# Editing an antibody Fv against a MarR family regulator

Target, a MarR family DNA-binding transcriptional regulator: MLNPFPAGDHALDGSKARLRLWLRMLRTTRHVENELRQRLRNEFDTTLPRFDVMAALYRQGDHETDGLLMSEISRALLVSNGNVTGIVDRLVADGLATRTQRPGDRRTSIIRLSDAGRHAFAAMAAAHERWIDELLGHLDAEAVDALSASLKPGHRTADTNPETAHREESP

Starting antibody Fv: VH: QVQLVQSGGGVVQPGRSLKLSCLASGYPIEYFSNNWVKQRPGRGLEWIGRIGPFEDKIHYNQDFKDRFTISRDKSKNTLYLQMNSLRPEDTAVYYCARLFAGILEDWGQGTLVTVSS VL: DIQMTQSPSTLSASVGDRVTITCKASENIRSYLSWYQQKPGKAPKLLIYGANRLETGVPSRFSGSGSGTDFTLTISSLQPDDFATYYCGQNKNRRMTFGQGTKVEVK

Co-folded model of the target and the binder:
């Protein structure tokens, strides 16, 4: 009874495989982010968090509800603190975003890209897409499709995960 | 569909100034980095500098910073290279080029500048 | 500045030959390396970016390899259109530099 890991325990092998997958994904994500940070700085004199805020706002620009609350921006970026506030303030100061009072609630603001912000983002997004294609270029189309389907939040737990439908499948 | 059409070259005496133009079409220059590259006859390519998006940052090769100035006019979608105190070694073809995704993908046709005494 | 050194400076070859051009950076530039082709009287043309990715419309006989400091451009079977000068260029740190060029000429 002193051997806690009997021979042939396949459940432990499965958990180690998922841990290795997690570590591989983490390393890949950090590598891509480090490359994007450097390329955005070198070519556009900007930061990855600022790019990501603009990306979140851009995805909402053609919708009837136009714009996002600060909390919605933070949620879309997986950012948990007030760094988003500083980025938005800077975008507004630079004329790339606008802040308007939410109808019926003077304490919250709706943030949207200005026309200049949309054009600036479109230029950066075109380069960013090419960089992602380069950085993940070792994956063929079939591998990309399989990974995307497997990592979709509702794919593995479709009956129990209603909350993430509005932002999954983004690269 | 990106095109860069250059003008403003010619023959000038040493010590004079010349301003080269590069008219862009198919993209708004204010949202991309735009570059100048020098090529002396029979020699390689030499990067002069770039003007980045959002007008605040110009990066120069230090060999050119004292005499050459990069600028743009957003309303004309045009990039400029002001060359002052020209010398015979400035005789070259000058290219404008758009940086896209880390590379000089789009090039102008080149403008010959001849500095002769 | 990051110095880029190409080898050879001039290369004589015949149609059908395998041509290899090397480029060495004075410091690690990871994969921030591009290859350009230039014909007399023309602007340079991008062939390869990210050290090994072909630009759209570039024939598959061109390939790039390497990372870090040592890079190679290969033409697997030289064609008449490939007699030109080739340049490597780096853009790691906003200060672009180019190799001195390799002229590929008829043997």

The site was mostly helical. One side ran from Glu35 to Asp45, and the other offered an alanine-rich surface leading to Arg130, Trp131, Asp133 and Glu134. Binder residues are marked HC (heavy chain) or LC (light chain) and numbered sequentially along each chain; unmarked residues are the target's.

All complexes were modeled, so structures and binding outcomes are predictions, not measurements. Each variant was built on the current lead, initially the starting design.

## Lysine in place of HC Tyr31, leucine in place of HC Glu105, glutamate in place of LC Arg53

HC Tyr31 lay against His119 and Ala120, while HC Glu105 and LC Arg53 formed salt bridges with Arg130 and Asp133, respectively. After these edits, the binder was predicted to hold on far more loosely than the current lead. It could not be placed reliably, but glutamate beside Asp133 and Glu134 may have been repelled.

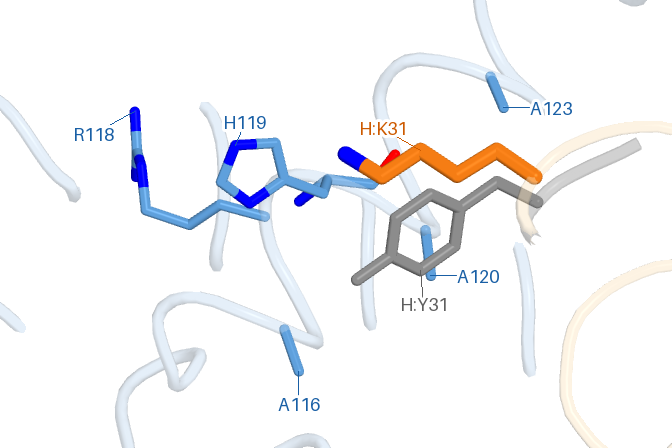
Lysine in place of HC Tyr31, overlaid on the earlier pose near His119 and Ala120, with the old side chain gray, the new orange and target residues blue. Each close-up shows one of several predicted models, with close polar atoms joined by dashes; the discussion ignores those that don't recur across predictions.

## Histidine in place of HC Ser33, glutamate in place of both HC Ile103 and LC Arg53

HC Ser33 hydrogen-bonded to the Glu43 backbone, HC Ile103 grazed Arg130, and LC Arg53 paired with Asp133. With these edits, the modeled binder appeared to bind far less tightly. Again no dependable structure emerged. The repeated charge reversal was a suspect, though it was never tested alone.

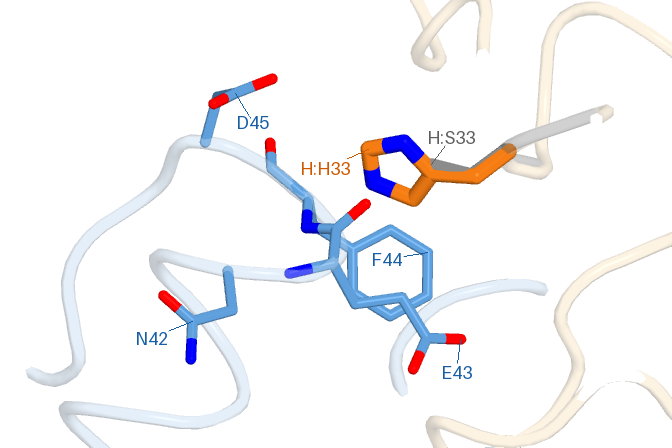
Histidine in place of HC Ser33, overlaid on the earlier pose near Glu43 and Phe44.

## Isoleucine in place of HC Phe100, phenylalanine in place of LC Glu55

HC Phe100 covered Ala126, Ala127 and Arg130, and LC Glu55 formed a salt bridge with Arg130. There was reason to expect weaker binding from this variant. Isoleucine only brushed Glu43 and Arg130, and the new phenylalanine found no lasting partner. The lost packing and charge pairing probably outweighed hydrogen bonds gained elsewhere.

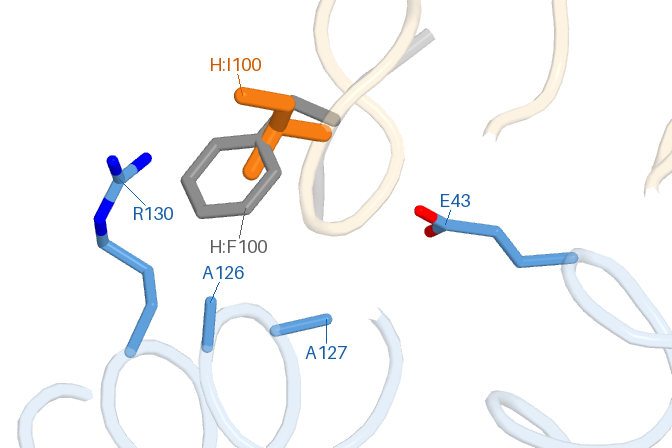
Isoleucine in place of HC Phe100, with Ala126, Ala127 and Arg130.

## Lysine in place of HC Tyr31, asparagine in place of HC Gly102, tryptophan in place of HC Ile103

HC Tyr31 touched His119 and Ala120, the HC Gly102 backbone bonded to Glu43, and HC Ile103 skimmed Arg130. The prediction classed this variant as affinity-reducing. Asparagine kept the backbone bond and tryptophan made only glancing contacts. Lysine retained His119 but lost Ala120, perhaps because a flexible, charged chain covers a helix less well than a ring.

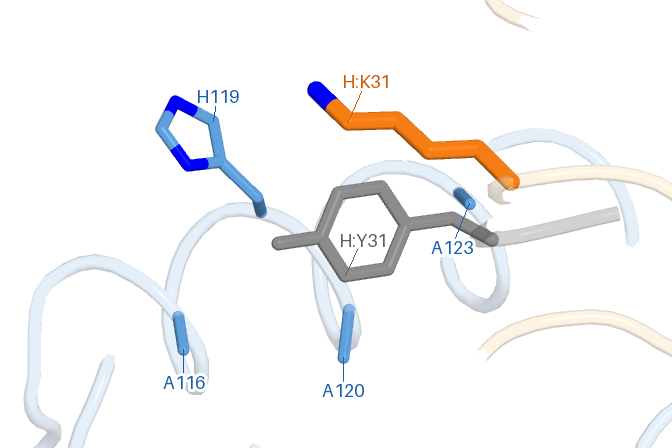
Lysine in place of HC Tyr31, with His119 and Ala120.

## Arginine in place of HC Leu99, lysine in place of LC Arg30

HC Leu99 rested on Glu43, and LC Arg30 engaged Glu35 and Gln38. After the edits, the binder's predicted hold about matched the current lead's. Arginine formed a salt bridge with Glu43, while lysine kept Glu35 but released Gln38. Other losses, including the bond from HC Ala101 to Glu43, may have offset the gains.

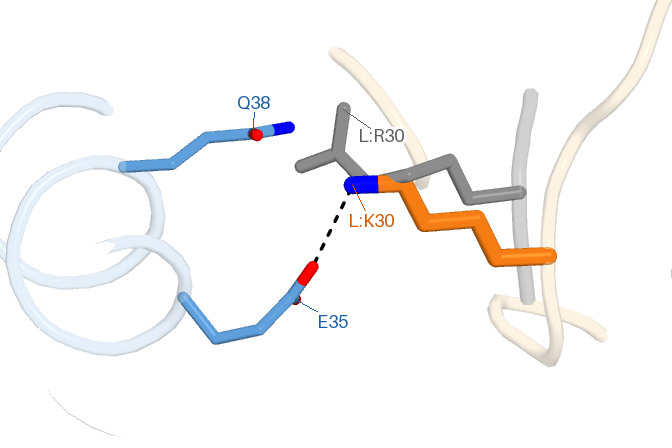
Lysine in place of LC Arg30, with Glu35 and Gln38.

## Phenylalanine in place of HC Tyr31, methionine in place of HC Leu99

HC Tyr31 sat against His119 and Ala120, and HC Leu99 against Glu43. With these edits, the modeled binder appeared to bind less tightly. Both replacements kept those contacts and phenylalanine added Ala116, so the contacts did not explain the decline.

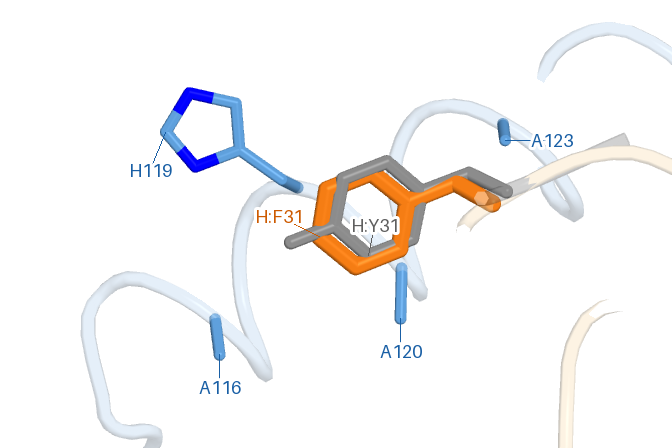
Phenylalanine in place of HC Tyr31, with Ala116, His119 and Ala120.

## Aspartate in place of HC Pro53, isoleucine in place of HC Phe54

HC Pro53 leaned on Phe44, and HC Phe54 on Ala120. These edits were expected to weaken binding. Aspartate scarcely reached Phe44, and isoleucine shifted to Leu96. A carboxylate was probably a poor substitute for proline beside a nonpolar ring.

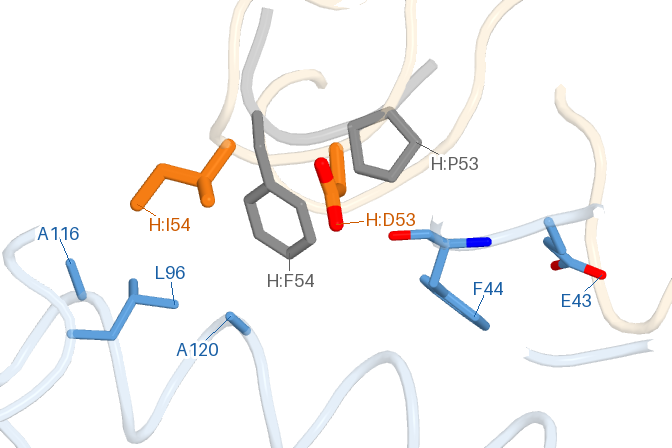
Aspartate in place of HC Pro53 and isoleucine in place of HC Phe54, with Phe44, Leu96 and Ala120.

## Phenylalanine in place of HC Ile103, tryptophan in place of LC Tyr49

HC Ile103 grazed Arg130, while the framework residue LC Tyr49 packed against it. The variant was predicted to be roughly affinity-neutral. Tryptophan extended its packing to Glu134 as LC Arg53 gave up that contact, and phenylalanine had no steady partner. Contacts seemed mainly to have been redistributed.

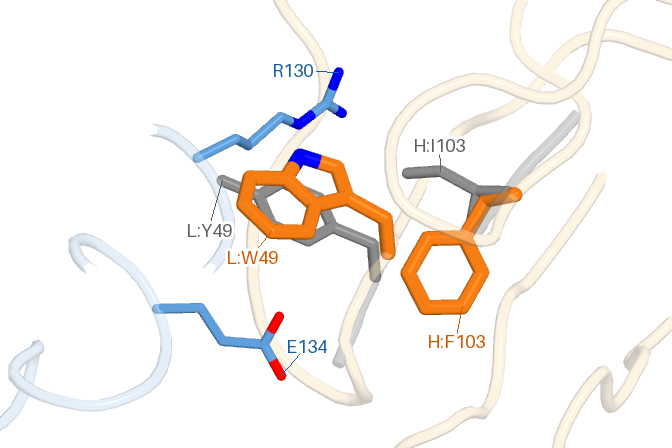
Tryptophan in place of LC Tyr49 and phenylalanine in place of HC Ile103, with Arg130 and Glu134.

## Glutamine in place of both HC Glu105 and LC Tyr32, threonine in place of LC Asn93

HC Glu105 paired with Arg130, LC Tyr32 contacted Glu35, Gln38 and Arg39, and LC Asn93 brushed Asn42. After these edits, the binder was predicted to hold on more tightly, and it became the current lead.

HC Gln105 hydrogen-bonded to Arg130, LC Gln32 kept only the Arg39 contact, and LC Thr93 remained peripheral. HC Arg50 and HC His59 gained hydrogen bonds to the Asn42 backbone and Asp45, respectively. Those bonds had also appeared in a losing variant, so the source of the gain stayed unclear.

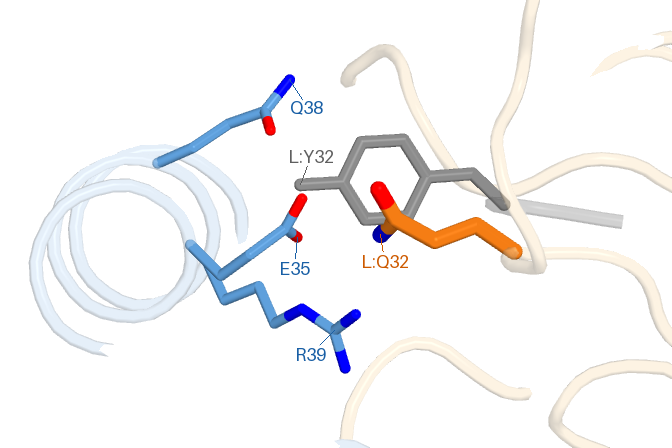
Glutamine in place of LC Tyr32, with Glu35, Gln38 and Arg39.

## Phenylalanine in place of HC Tyr31, lysine in place of HC Gly102

HC Tyr31 now spanned Ala116, His119 and Ala120, and the HC Gly102 backbone still bonded to Glu43. With these edits, the modeled binder appeared to bind far less tightly. Those contacts survived, but lysine pressed against Trp131 and the similarly charged Arg39, which lost its contact with LC Gln32. Crowding and repulsion plausibly contributed.

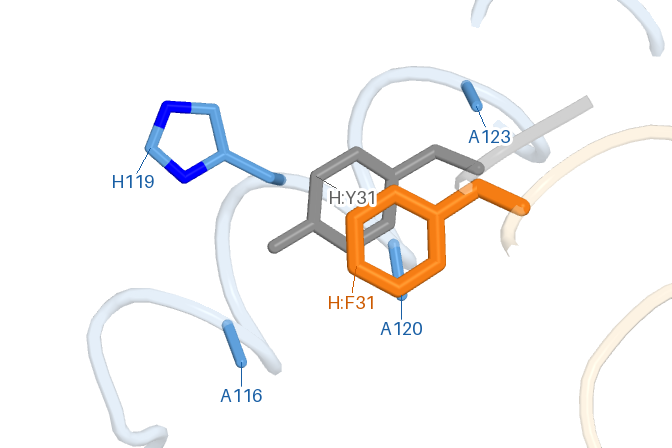
Phenylalanine in place of HC Tyr31, with Ala116, His119 and Ala120.

## Glycine in place of HC Tyr31, threonine in place of LC Gly50, asparagine in place of LC Arg94

HC Tyr31 covered the patch around His119, LC Gly50 skimmed Glu134, and LC Arg94 held Asp45 and the Arg41 backbone. There was reason to expect much weaker binding. Threonine bonded to Glu134, but glycine and asparagine hardly met the target, and LC Glu55 lost its salt bridge to Arg130. Removing the aromatic ring was probably part of the cost.

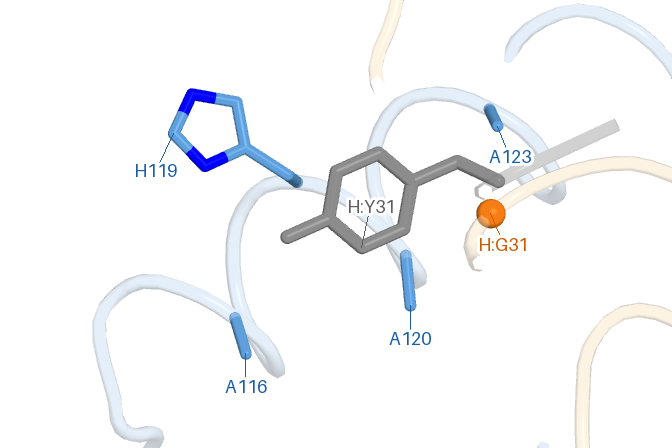
Glycine in place of HC Tyr31, with Ala116, His119, Ala120 and Ala123.

## Leucine in place of HC Phe54, proline in place of HC Ile103

HC Phe54 now nestled against Phe44, Ala120 and Met124, while HC Ile103 grazed Arg130. Predicted to be affinity-enhancing, this variant became the current lead. Leucine packed against Leu96 and Ala120, whereas the earlier isoleucine had reached only Leu96. Proline still just grazed Arg130. A better nonpolar fit or a stiffer loop could have helped, but neither edit was isolated.

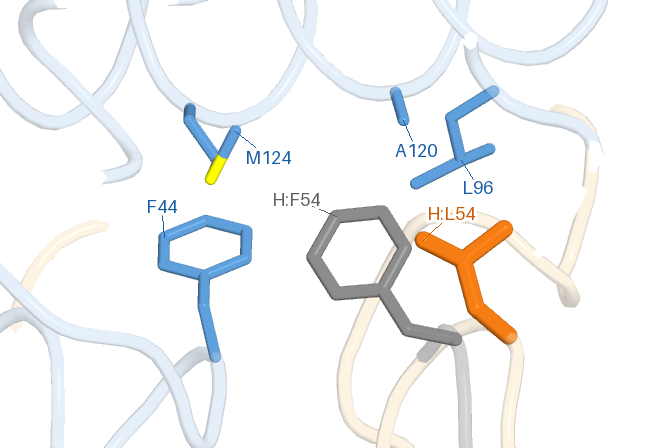
Leucine in place of HC Phe54, with Phe44, Leu96, Ala120 and Met124.

## Glutamine in place of HC Pro103, leucine in place of LC Thr93, asparagine in place of LC Arg94

HC Pro103 and LC Thr93 lightly touched Arg130 and Asn42, respectively, while LC Arg94 engaged Arg41, Asn42 and Asp45. After the edits, the binder was predicted to hold on about as tightly as the current lead. Glutamine stayed peripheral, while asparagine and the leucine backbone bonded to Asn42. These bonds, with a new salt bridge from HC Lys57 to Asp45, may have compensated for the arginine.

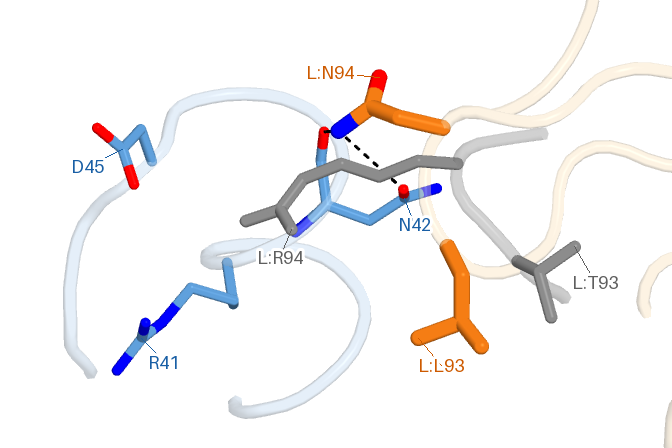
Asparagine in place of LC Arg94 and leucine in place of LC Thr93, with Arg41, Asn42 and Asp45.

## Phenylalanine in place of HC Glu55, lysine in place of LC Arg94

HC Glu55 sat near the target's likewise negative Asp94, and LC Arg94 paired with Asp45. With these edits, the modeled binder appeared to bind about as tightly. Phenylalanine lay against Asp94 and lysine preserved the salt bridge, suggesting that the repulsion had cost little.

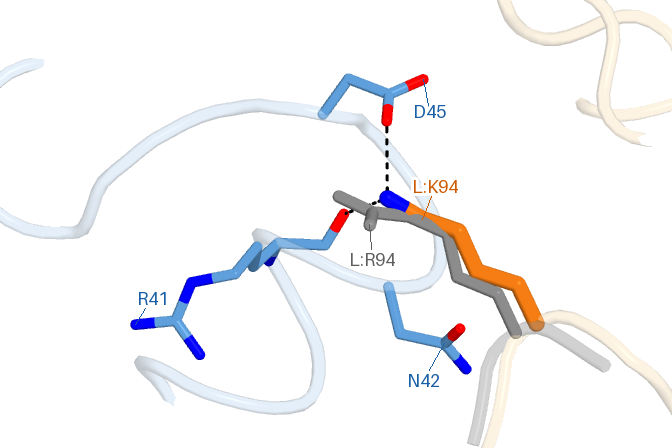
Lysine in place of LC Arg94, with Arg41, Asn42 and Asp45.

## Tyrosine in place of both HC Phe32 and LC Lys92

HC Phe32 rested on Ala123, and the LC Lys92 backbone bonded to Asn42. Binding was expected to be neither clearly stronger nor weaker. HC Tyr32 kept Ala123, while LC Tyr92 switched to Gln38, which lost its bond to LC Arg30. The exchange was apparently even.

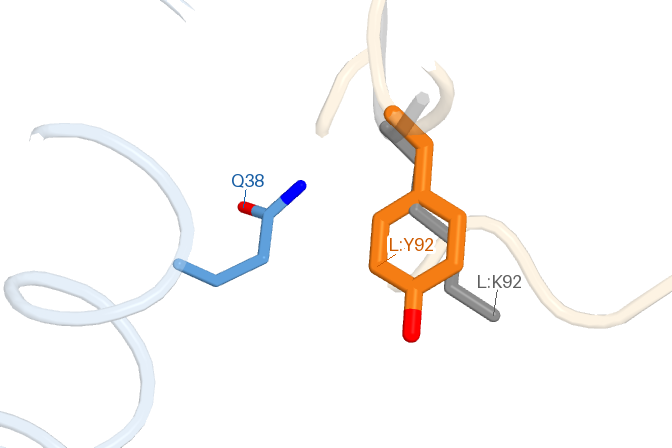
Tyrosine in place of LC Lys92, with Gln38.

## Tyrosine in place of HC Arg50, threonine in place of HC Glu55

HC Arg50 bonded to the Asn42 backbone, and HC Glu55 lay near Asp94. The prediction classed this variant as roughly affinity-neutral. Tyrosine preserved the bond, suggesting that it needed no positive charge. Threonine made no lasting contact, and removing the acid again brought no evident benefit.

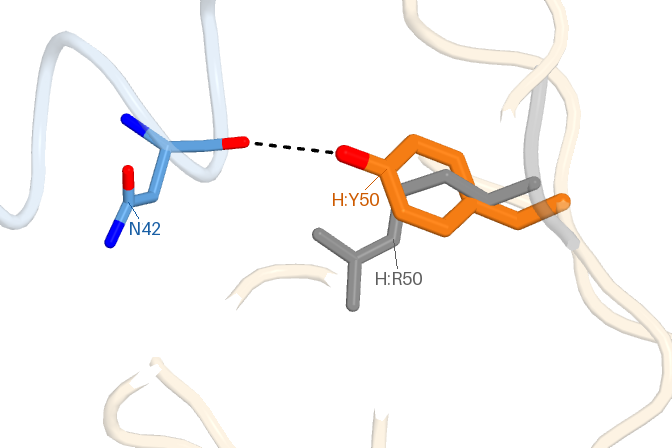
Tyrosine in place of HC Arg50, with Asn42.

## Arginine in place of HC Gly52, proline in place of HC Ala101, glutamine in place of LC Arg30

HC Gly52 brushed Asp45, and LC Arg30 engaged Glu35 and Gln38. HC Ala101 tucked against Ala127, Arg130 and Trp131, its backbone bonding to Glu43 and Trp131. After these edits, the predicted hold was far looser than the current lead's. No trustworthy structure was available to show why. Proline's lack of an amide hydrogen might have disrupted the backbone bonding, though the bulky arginine or the removed charge could also have mattered.

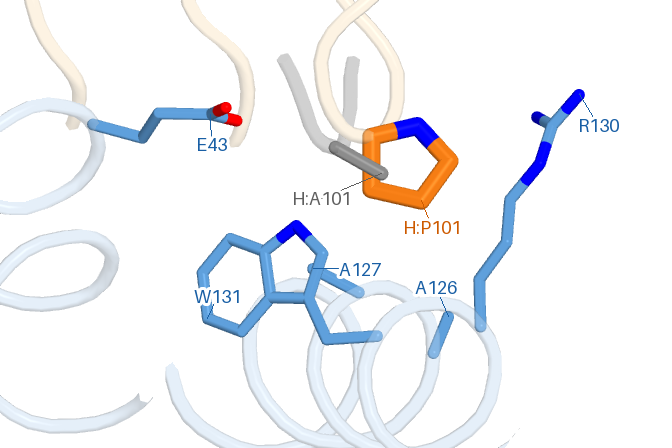
Proline in place of HC Ala101, with Glu43, Ala127, Arg130 and Trp131.

## The final design and what the target favors

The design with the best predicted binding carried HC Leu54, HC Pro103, HC Gln105, LC Gln32 and LC Thr93.

Final sequence: VH: QVQLVQSGGGVVQPGRSLKLSCLASGYPIEYFSNNWVKQRPGRGLEWIGRIGPLEDKIHYNQDFKDRFTISRDKSKNTLYLQMNSLRPEDTAVYYCARLFAGPLQDWGQGTLVTVSS VL: DIQMTQSPSTLSASVGDRVTITCKASENIRSQLSWYQQKPGKAPKLLIYGANRLETGVPSRFSGSGSGTDFTLTISSLQPDDFATYYCGQNKTRRMTFGQGTKVEVK

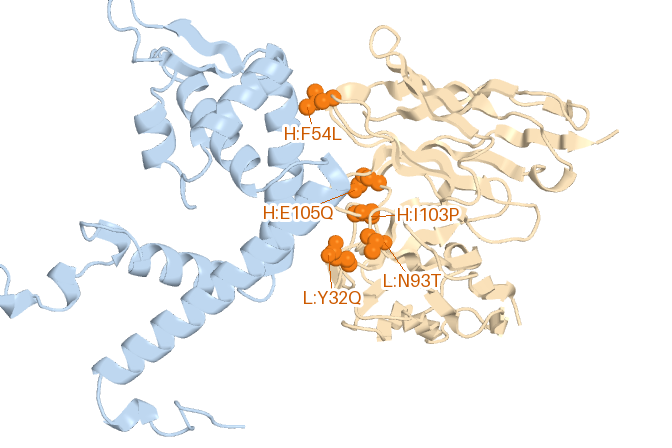
The final complex, with the target pale blue, the binder pale orange and side chains changed from the start as orange spheres.

Because edits always came in groups, preferences at single positions remain inferences. The predictions favored aromatic cover on the alanine-rich helix from HC Tyr31, HC Phe100 and either phenylalanine or tyrosine at HC position 32. They favored nonpolar HC Pro53 and HC Leu54 around Phe44, Leu96 and Ala120, and small HC Ala101 and HC Gly102 presenting their backbones to Glu43.

Around that core, they favored LC Arg53 by Asp133, LC Glu55 by Arg130 and a positive side chain at LC position 30 by Glu35. Neutral glutamine served at HC position 105 and LC position 32, and several polar arrangements suited Asn42 and Asp45. The predictions argued against replacing HC Tyr31, putting an acid at position 53 of either chain, removing the HC Phe100 ring, or introducing proline at HC position 101 or bulk at HC position 102.